# Mutating a minibinder against ubiquinol-cytochrome c chaperone

Our target was ubiquinol-cytochrome c chaperone.

Target sequence: MIFGLFRRRDPNADMVDRLYAAVAGHSREPAFYHEGRAPDTVEGRFDLLVIHAFLTLRRLKALPAPGPDLAQDLVDAIFKHLDHALRELGVGDVVVPKRMKTMASAFFGRAKAYEDALNGAEPLEDAILRNVYAGAADLQSEAAQMARYVRDSADAFDRVGFDDIAAARLPFPAPDPYFGGRP

Starting binder sequence: MESSYSEEQQEAFREHARKKLKELKEDLEEAKKNGELTEDVLLFGIFRMQFQAIFLNSEDAEKFLQKAYNLLSKYFPDRKEEIKEMLGIN

The predicted pose of the binder on its target:
Amino acid sequence: MIFGLFRRRDPNADMVDRLYAAVAGHSREPAFYHEGRAPDTVEGRFDLLVIHAFLTLRRLKALPAPGPDLAQDLVDAIFKHLDHALRELGVGDVVVPKRMKTMASAFFGRAKAYEDALNGAEPLEDAILRNVYAGAADLQSEAAQMARYVRDSADAFDRVGFDDIAAARLPFPAPDPYFGGRP
Amino acid sequence: MESSYSEEQQEAFREHARKKLKELKEDLEEAKKNGELTEDVLLFGIFRMQFQAIFLNSEDAEKFLQKAYNLLSKYFPDRKEEIKEMLGIN
Repeated sequence: MIFGLFRRRDPNADMVDRLYAAVAGHSREPAFYHEGRAPDTVEGRFDLLVIHAFLTLRRLKALPAPGPDLAQDLVDAIFKHLDHALRELGVGDVVVPKRMKTMASAFFGRAKAYEDALNGAEPLEDAILRNVYAGAADLQSEAAQMARYVRDSADAFDRVGFDDIAAARLPFPAPDPYFGGRP
Repeated sequence: MESSYSEEQQEAFREHARKKLKELKEDLEEAKKNGELTEDVLLFGIFRMQFQAIFLNSEDAEKFLQKAYNLLSKYFPDRKEEIKEMLGIN
């Protein structure tokens, strides 16, 4: 049971829930799954959530206080909502912790890969091809298009501050122009 | 892994990680006092520490995760191997 854990004097619960909803909403834009060819499955939607959450969290961690504190609150909210989603799918209470461990391993492993890629450890499109597109060689163009979207999003986040993010005004560009039949 | 962050930014990440470790310790003491050292308390404690490690350089992350392991293992002594595995400590 995840709900209520360490929750004490949290006047910002509505703000964090609205921020989560905005992150999740951006991750579900149809273009990612249509022209972007991300799998429109529970797994593919999770992979897009990880990307959008990572970009938001990365900016918050780089901001002065209280940005890093909001980042931690957002992480807590993400896993609270993932737990709730598992239970809505009918996953039994005894099984939920095991599933949450697996999801956390995937979430943080992917986020670390994207952070390392943005710091130059590998081309970002390679991390995306691996994590979103299962390494499928015929999806290399889509991974490169997604990488451009991610990098432009990171650049856009450099121009927003705490007040914007706390108000759920996230600077993600419209994804449609990044995807399409053009190589 | 080399960081593109300045030394000032890296120190800020270390300071925030230390703050969150202190908060975790306080939360664990409260949960113990209330008889609520549950699976969820363990998992969220781990998730919070995994999050902090993403933005630390390799040396800082290793030191931080060892401290997190020692703290969580104190409150969950029967779960040491699981905590070690989830935090990625060798």

Every complex here was modelled, so the structures and binding outcomes alike are predictions rather than measurements.

## F44D

Let's begin in the binder's second helix, where F44 rested against target L5 and F79 and was mutated to aspartate. F44D was predicted to leave the binder far less able to bind than the starting design, our reference. The mutant could not be placed reliably on the target, so it offered no contacts to inspect. Most likely a small, charged group was a poor partner for these greasy side chains. F44 stayed.

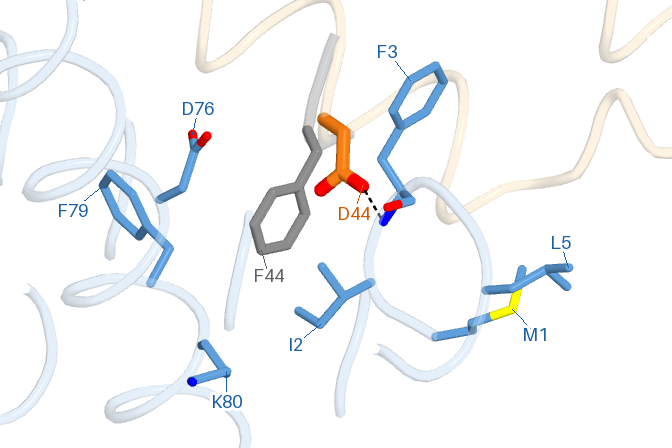
Binder mutation F44D, with the old side chain in gray, the new one in orange, and target residues including L5 and F79 in blue. Each close-up shows one of several predicted models, with close polar atoms joined by dashes; the description keeps to bonds found in a majority of the models.

## F13W

In the first helix, binder F13 lay against target K61 and became tryptophan. For this mutant, predicted association was on par with the reference, which remained in place. W13 still met K61, suggesting that either ring could cover the hydrocarbon stem of the lysine and that extra size added little.

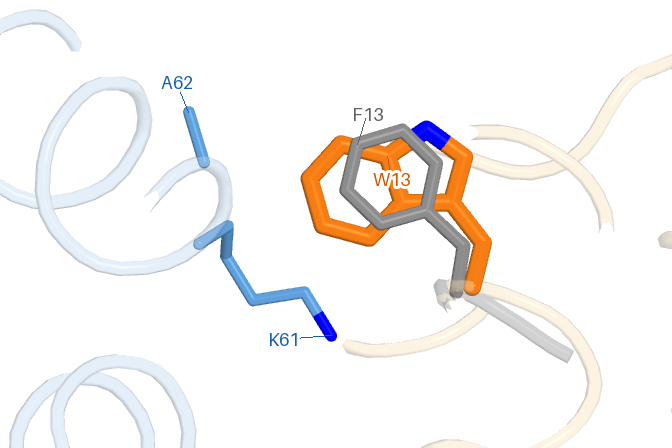
Binder mutation F13W beside target K61 and A62.

## F51K

Binder F51, in the second helix, nestled among target L57, K61, A71, Q72, V75 and F108. Modelled binding after its mutation to lysine was far worse than that of the reference, and the mutant was dropped. No dependable bound arrangement emerged. Burying a positive charge in a largely nonpolar pocket, next to target K61, was probably costly.

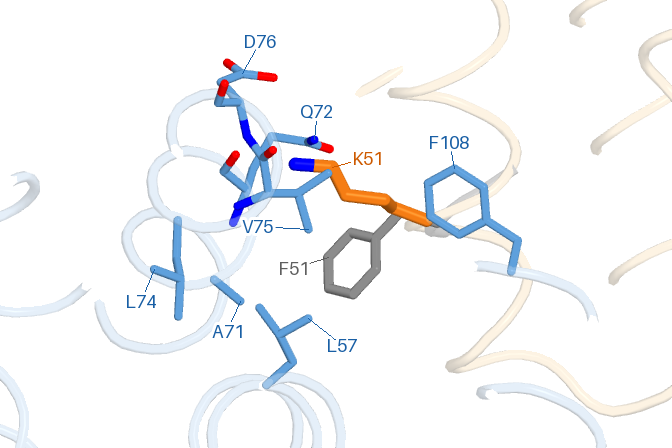
The F51K mutant laid onto the reference's pose, with target residues including L57, V75 and F108.

## F51I

What about isoleucine in place of binder F51, in the same pocket by target L57, V75 and F108? This mutant was expected to be far less able to bind, and F51 was retained. Again the complex was too uncertain to read. Hydrophobicity alone apparently fell short, perhaps because a short, branched side chain could not fill the space of a flat ring.

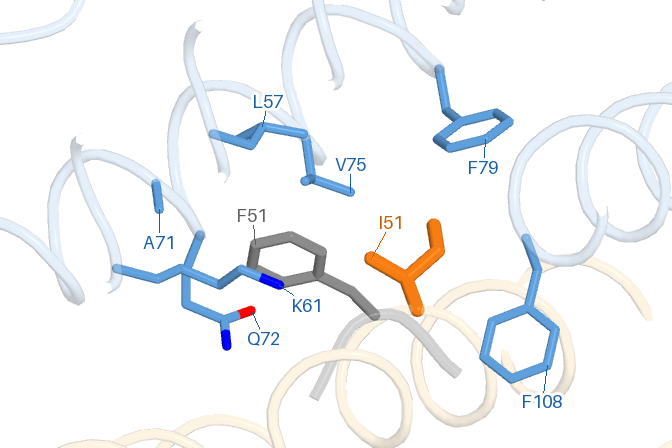
Binder mutation F51I among target L57, K61, V75 and F108.

## D40S

Near the start of the second helix, binder D40 touched target I2 and was changed to serine. For the binder carrying D40S, predicted association was strongly favored over the reference, and this mutant became the new reference.

Binder S40 and F44 now both met target F6, while binder D27 touched target M1 and hydrogen-bonded to the backbone of target I2. One reading is that removing a carboxylate, which prefers to stay in water, let the target's hydrophobic N-terminus settle against the binder.

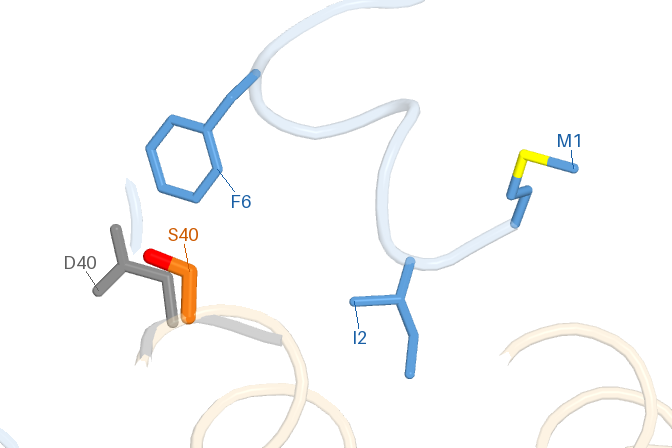
Binder mutation D40S with target M1, I2 and F6.

## F13V

With S40 in place, binder F13, the ring against target K61, was mutated to valine. Computed binding after F13V was far worse than that of the reference, so the ring stayed. V13 only grazed K61, and some contacts with the target's N-terminus disappeared. Since tryptophan had been tolerated, this position seemed to need a side chain large enough to reach the lysine.

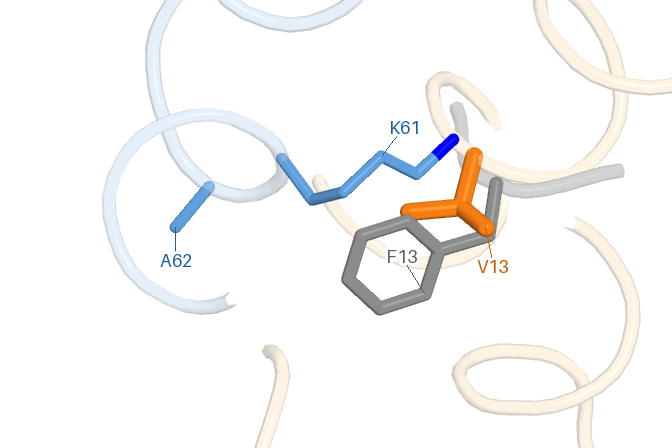
Binder mutation F13V beside target K61 and A62.

## L43I

Binder L43, which leaned on target P97 and K101 from the second helix, became its isomer, isoleucine. The mutation was predicted to leave the binder less able to bind and was set aside. I43 kept the same partners, so its own contacts did not explain the loss. Branching closer to the backbone may have nudged the helix, as binder D27 and V41 moved onto target L5 from residues nearer the N-terminus.

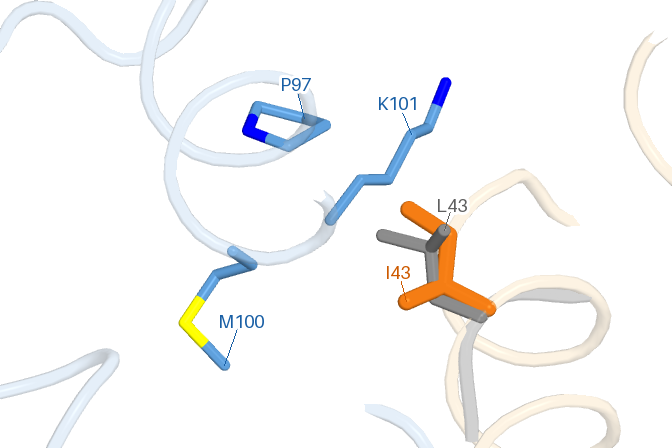
Binder mutation L43I with target P97, M100 and K101.

## F51L

Leucine was next to replace binder F51, whose ring spanned the pocket from target K61 to F108. For this mutant, modelled association was strongly disfavored relative to the reference, which stood. L51 still touched target L57, A71, Q72 and V75 but reached neither K61 nor F108. Taken with lysine and isoleucine, that suggested the pocket needed the breadth of an aromatic ring.

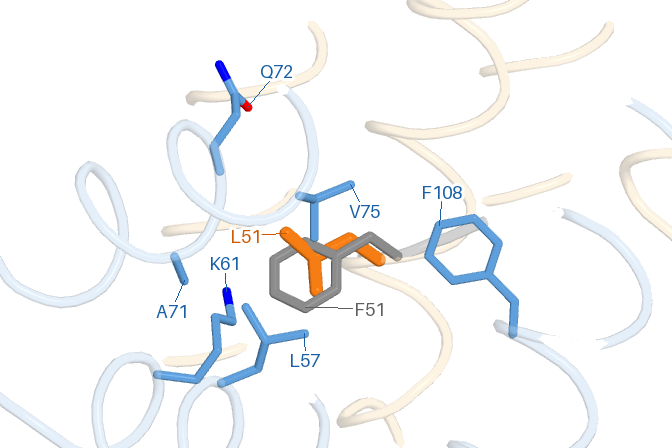
Binder mutation F51L among target L57, K61, A71, Q72, V75 and F108.

## H16L

Binder H16, in the first helix, hydrogen-bonded to target K61 and D69 and rested on P68. Predicted binding after its mutation to leucine was worse than that of the reference, and histidine was kept. L16 touched target K61 and P68, but its side chain could form no hydrogen bonds. Nonpolar contact apparently did not repay their loss beside these charged residues.

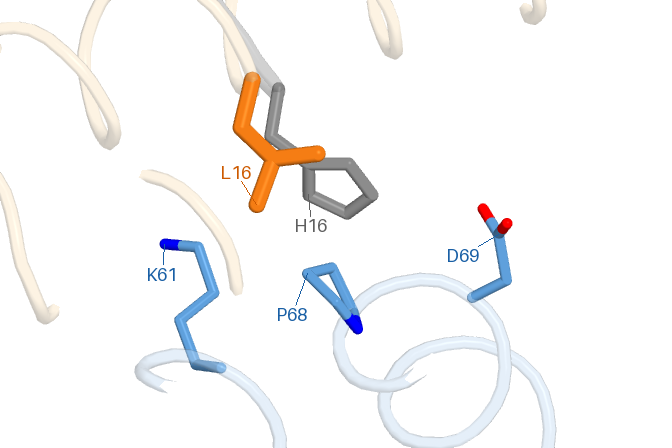
Binder mutation H16L with target K61, P68 and D69.

## I54Y

Late in the second helix, binder I54 sat against target F108, A111 and E115 and became tyrosine. I54Y was expected to leave the binder far less able to bind and went no further.

Y54 touched target A111 and K112 and hydrogen-bonded to the A111 backbone, but it left F108 and E115. Binder S4 and Y5 also lost their hydrogen bonds to target N119 and E115, respectively. The bulkier side chain probably disrupted more than its new bond could offset.

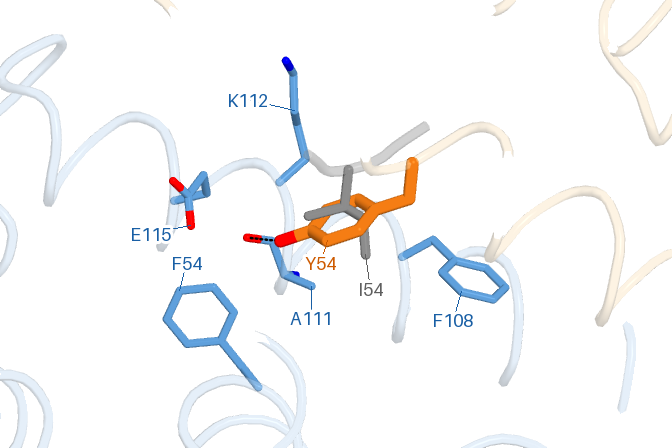
Binder mutation I54Y near target F108, A111, K112 and E115.

## F55Y

Next door, binder F55 lay against target R58, K61 and E115, and mutation to tyrosine added a hydroxyl. For this mutant, computed association was level with the reference, so the change was not adopted. Y55 kept the same neighbors and gained no hydrogen bond, implying that the ring did the work. Binder D27 let go of target M1 and I2 at no evident cost.

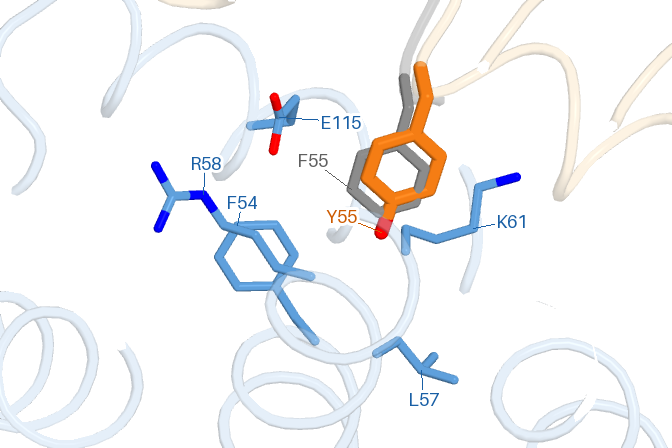
Binder mutation F55Y near target R58, K61 and E115.

## M86Q

Over in the fourth helix, binder M86 touched target K101 and was replaced by glutamine. Predicted binding after M86Q was better than that of the reference, and the mutation joined D40S in a new reference.

Q86 still lay against target K101, and now hydrogen-bonded to its backbone and to target S105. An amide of similar reach to methionine plausibly satisfied polar groups that the old side chain could not. Elsewhere, the backbone of binder I54 gained a hydrogen bond to target K112. Binder D27 and S40 lost their contacts with the target's N-terminus, suggesting that those particular contacts were dispensable.

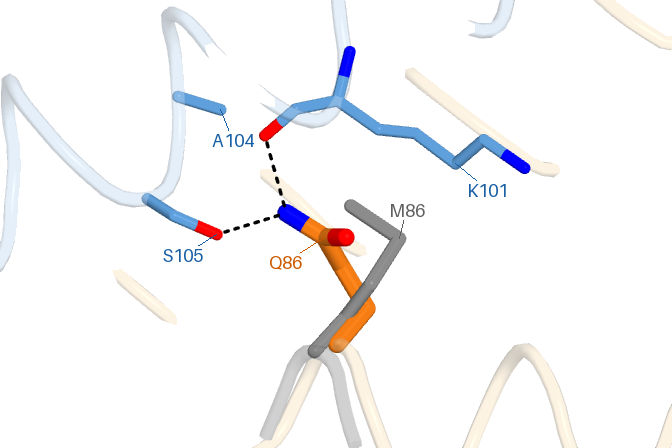
Binder mutation M86Q with target K101, A104 and S105.

## F55Q

Glutamine then replaced binder F55, the ring against target R58, K61 and E115. This mutant was predicted to be less able to bind than the new reference and was discarded. Q55 held on to target K61 and E115 but lost R58, while binder H16 lost its hydrogen bonds to target K61 and D69. Given the tyrosine result, a broad aromatic face seemed to suit these long, charged side chains better than an amide did.

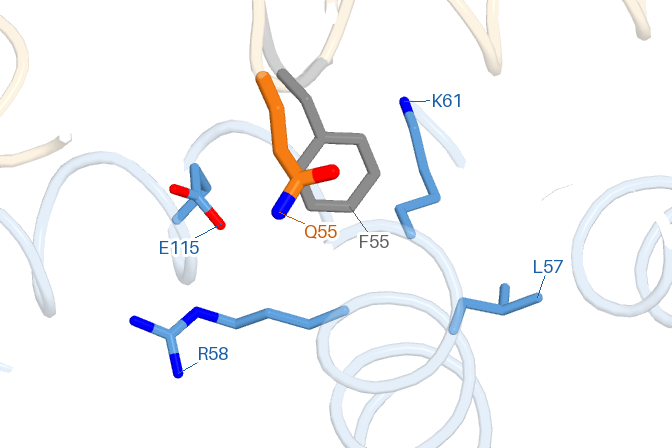
Binder mutation F55Q with target L57, R58, K61 and E115.

## A31E

Binder A31, in the first helix, had no lasting contact with the target in this reference and was mutated to glutamate. For the binder carrying A31E, modelled association was disfavored, so alanine remained. E31 found no stable partner either, and binder R48 lost its packing against target D76. A charge near the target's hydrophobic N-terminus may have been unwelcome, but the contacts did not settle the cause.

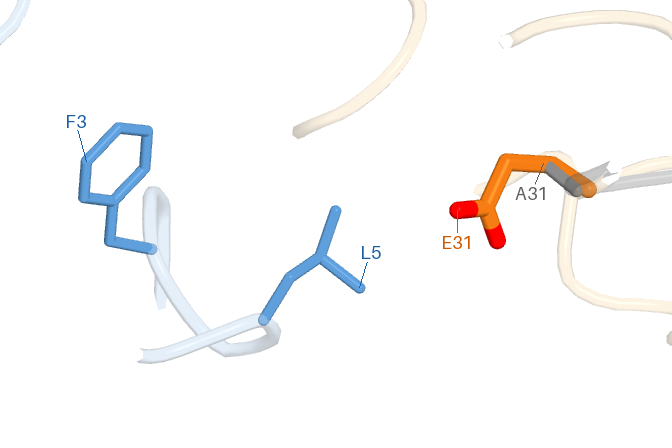
Binder mutation A31E with target F3 and L5.

## E36F

Binder E36, in the loop between the first two helices, made no persistent target contact and became phenylalanine. Computed binding after E36F was worse than that of the reference, and the mutation was left behind. The ring did not engage the target and no other contacts changed, leaving this result unexplained.

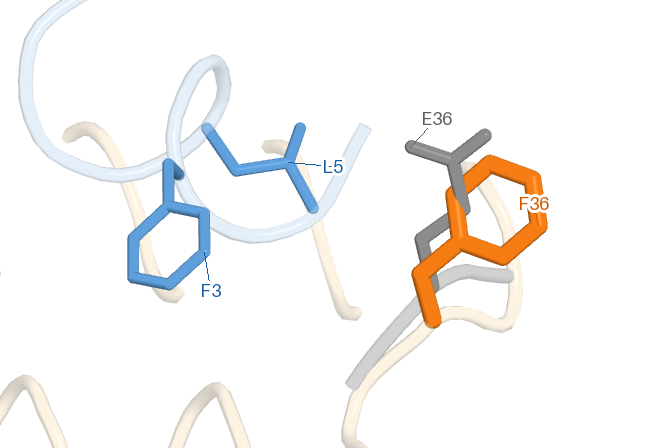
Binder mutation E36F with target F3 and L5.

## R48W

In the middle of the second helix, binder R48 lay along target Q72 and D76 and formed a salt bridge with D76. Its mutation to tryptophan was predicted to leave the binder far less able to bind, and arginine stayed. No trustworthy placement on the target was found. The likely costs were the missing charge and a rigid, bulky ring, although this mutant could not separate the two.

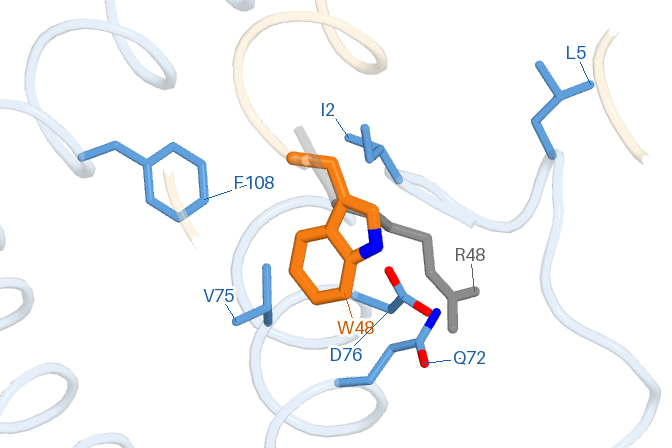
Binder mutation R48W near target Q72, V75 and D76.

## M1Y

At the binder's own N-terminus, M1 only brushed target A121 and was changed to tyrosine. For this mutant, predicted association was comparable to the reference, which was retained. Y1 rested against target D116, N119 and A121. Added contact at a presumably mobile chain end may have been worth little, since holding it still costs entropy.

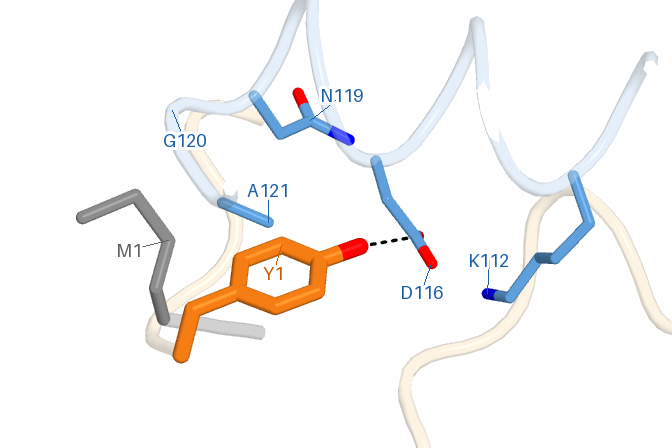
Binder mutation M1Y near target D116, N119 and A121.

## K20Y

Binder K20, in the first helix, formed a salt bridge with target D69 and touched target Q72. Modelled binding after its mutation to tyrosine was on par with that of the reference, so lysine was kept. Y20 hydrogen-bonded to D69 and still met Q72, although binder H16 lost its own bond to D69. One polar interaction apparently stood in for another.

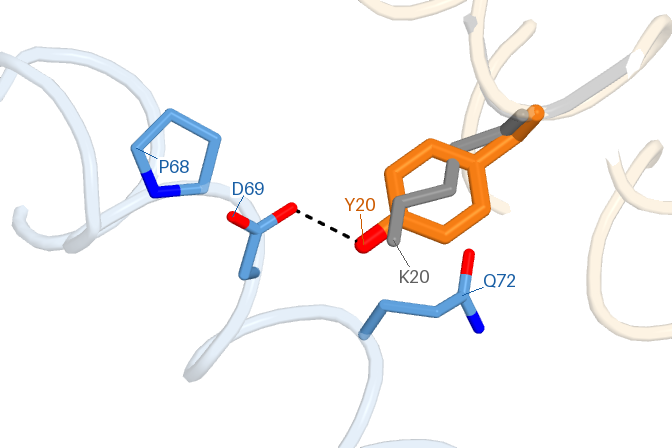
Binder mutation K20Y with target P68, D69 and Q72.

## D40S and M86Q together

The best design overall carried D40S and M86Q. It was predicted to bind far better than the starting design, with a confidently modelled interface.

Final binder sequence: MESSYSEEQQEAFREHARKKLKELKEDLEEAKKNGELTESVLLFGIFRMQFQAIFLNSEDAEKFLQKAYNLLSKYFPDRKEEIKEQLGIN

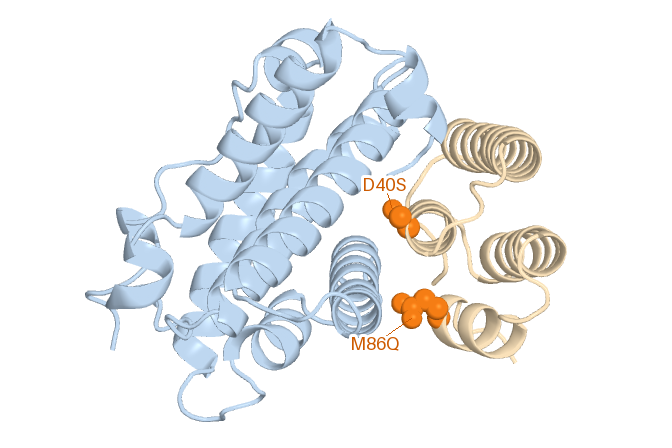
The whole final complex, with the target in pale blue, the binder in pale orange, and the changed side chains S40 and Q86 as orange spheres.

So what did this target want from a binder? The predictions favored a hydrophobic face on the binder's second helix, with F51 filling the pocket around target L57, V75 and F108, and F44 covering target F79. Binder F47 lay between them but was never mutated. On the flanks, leucine was preferred to isoleucine at binder position 43, and isoleucine to tyrosine at 54. Around target K61, the models favored aromatic rings at binder positions 13 and 55, with some freedom in which ring.

The favored polar residues of the binder had specific partners: H16 for target K61 and D69, R48 for target D76, and Q86 for target S105 and the K101 backbone. Binder position 20 accepted either lysine or tyrosine opposite target D69. At binder position 40, beside the target's greasy N-terminus, a small, neutral serine was much preferred to aspartate.

The predictions argued against putting charge into the hydrophobic face, trading interface rings for smaller side chains, and placing large aromatics at binder positions 48 and 54. They also argued for caution with binder A31 and E36, where mutations weakened predicted binding even without steady contact with the target.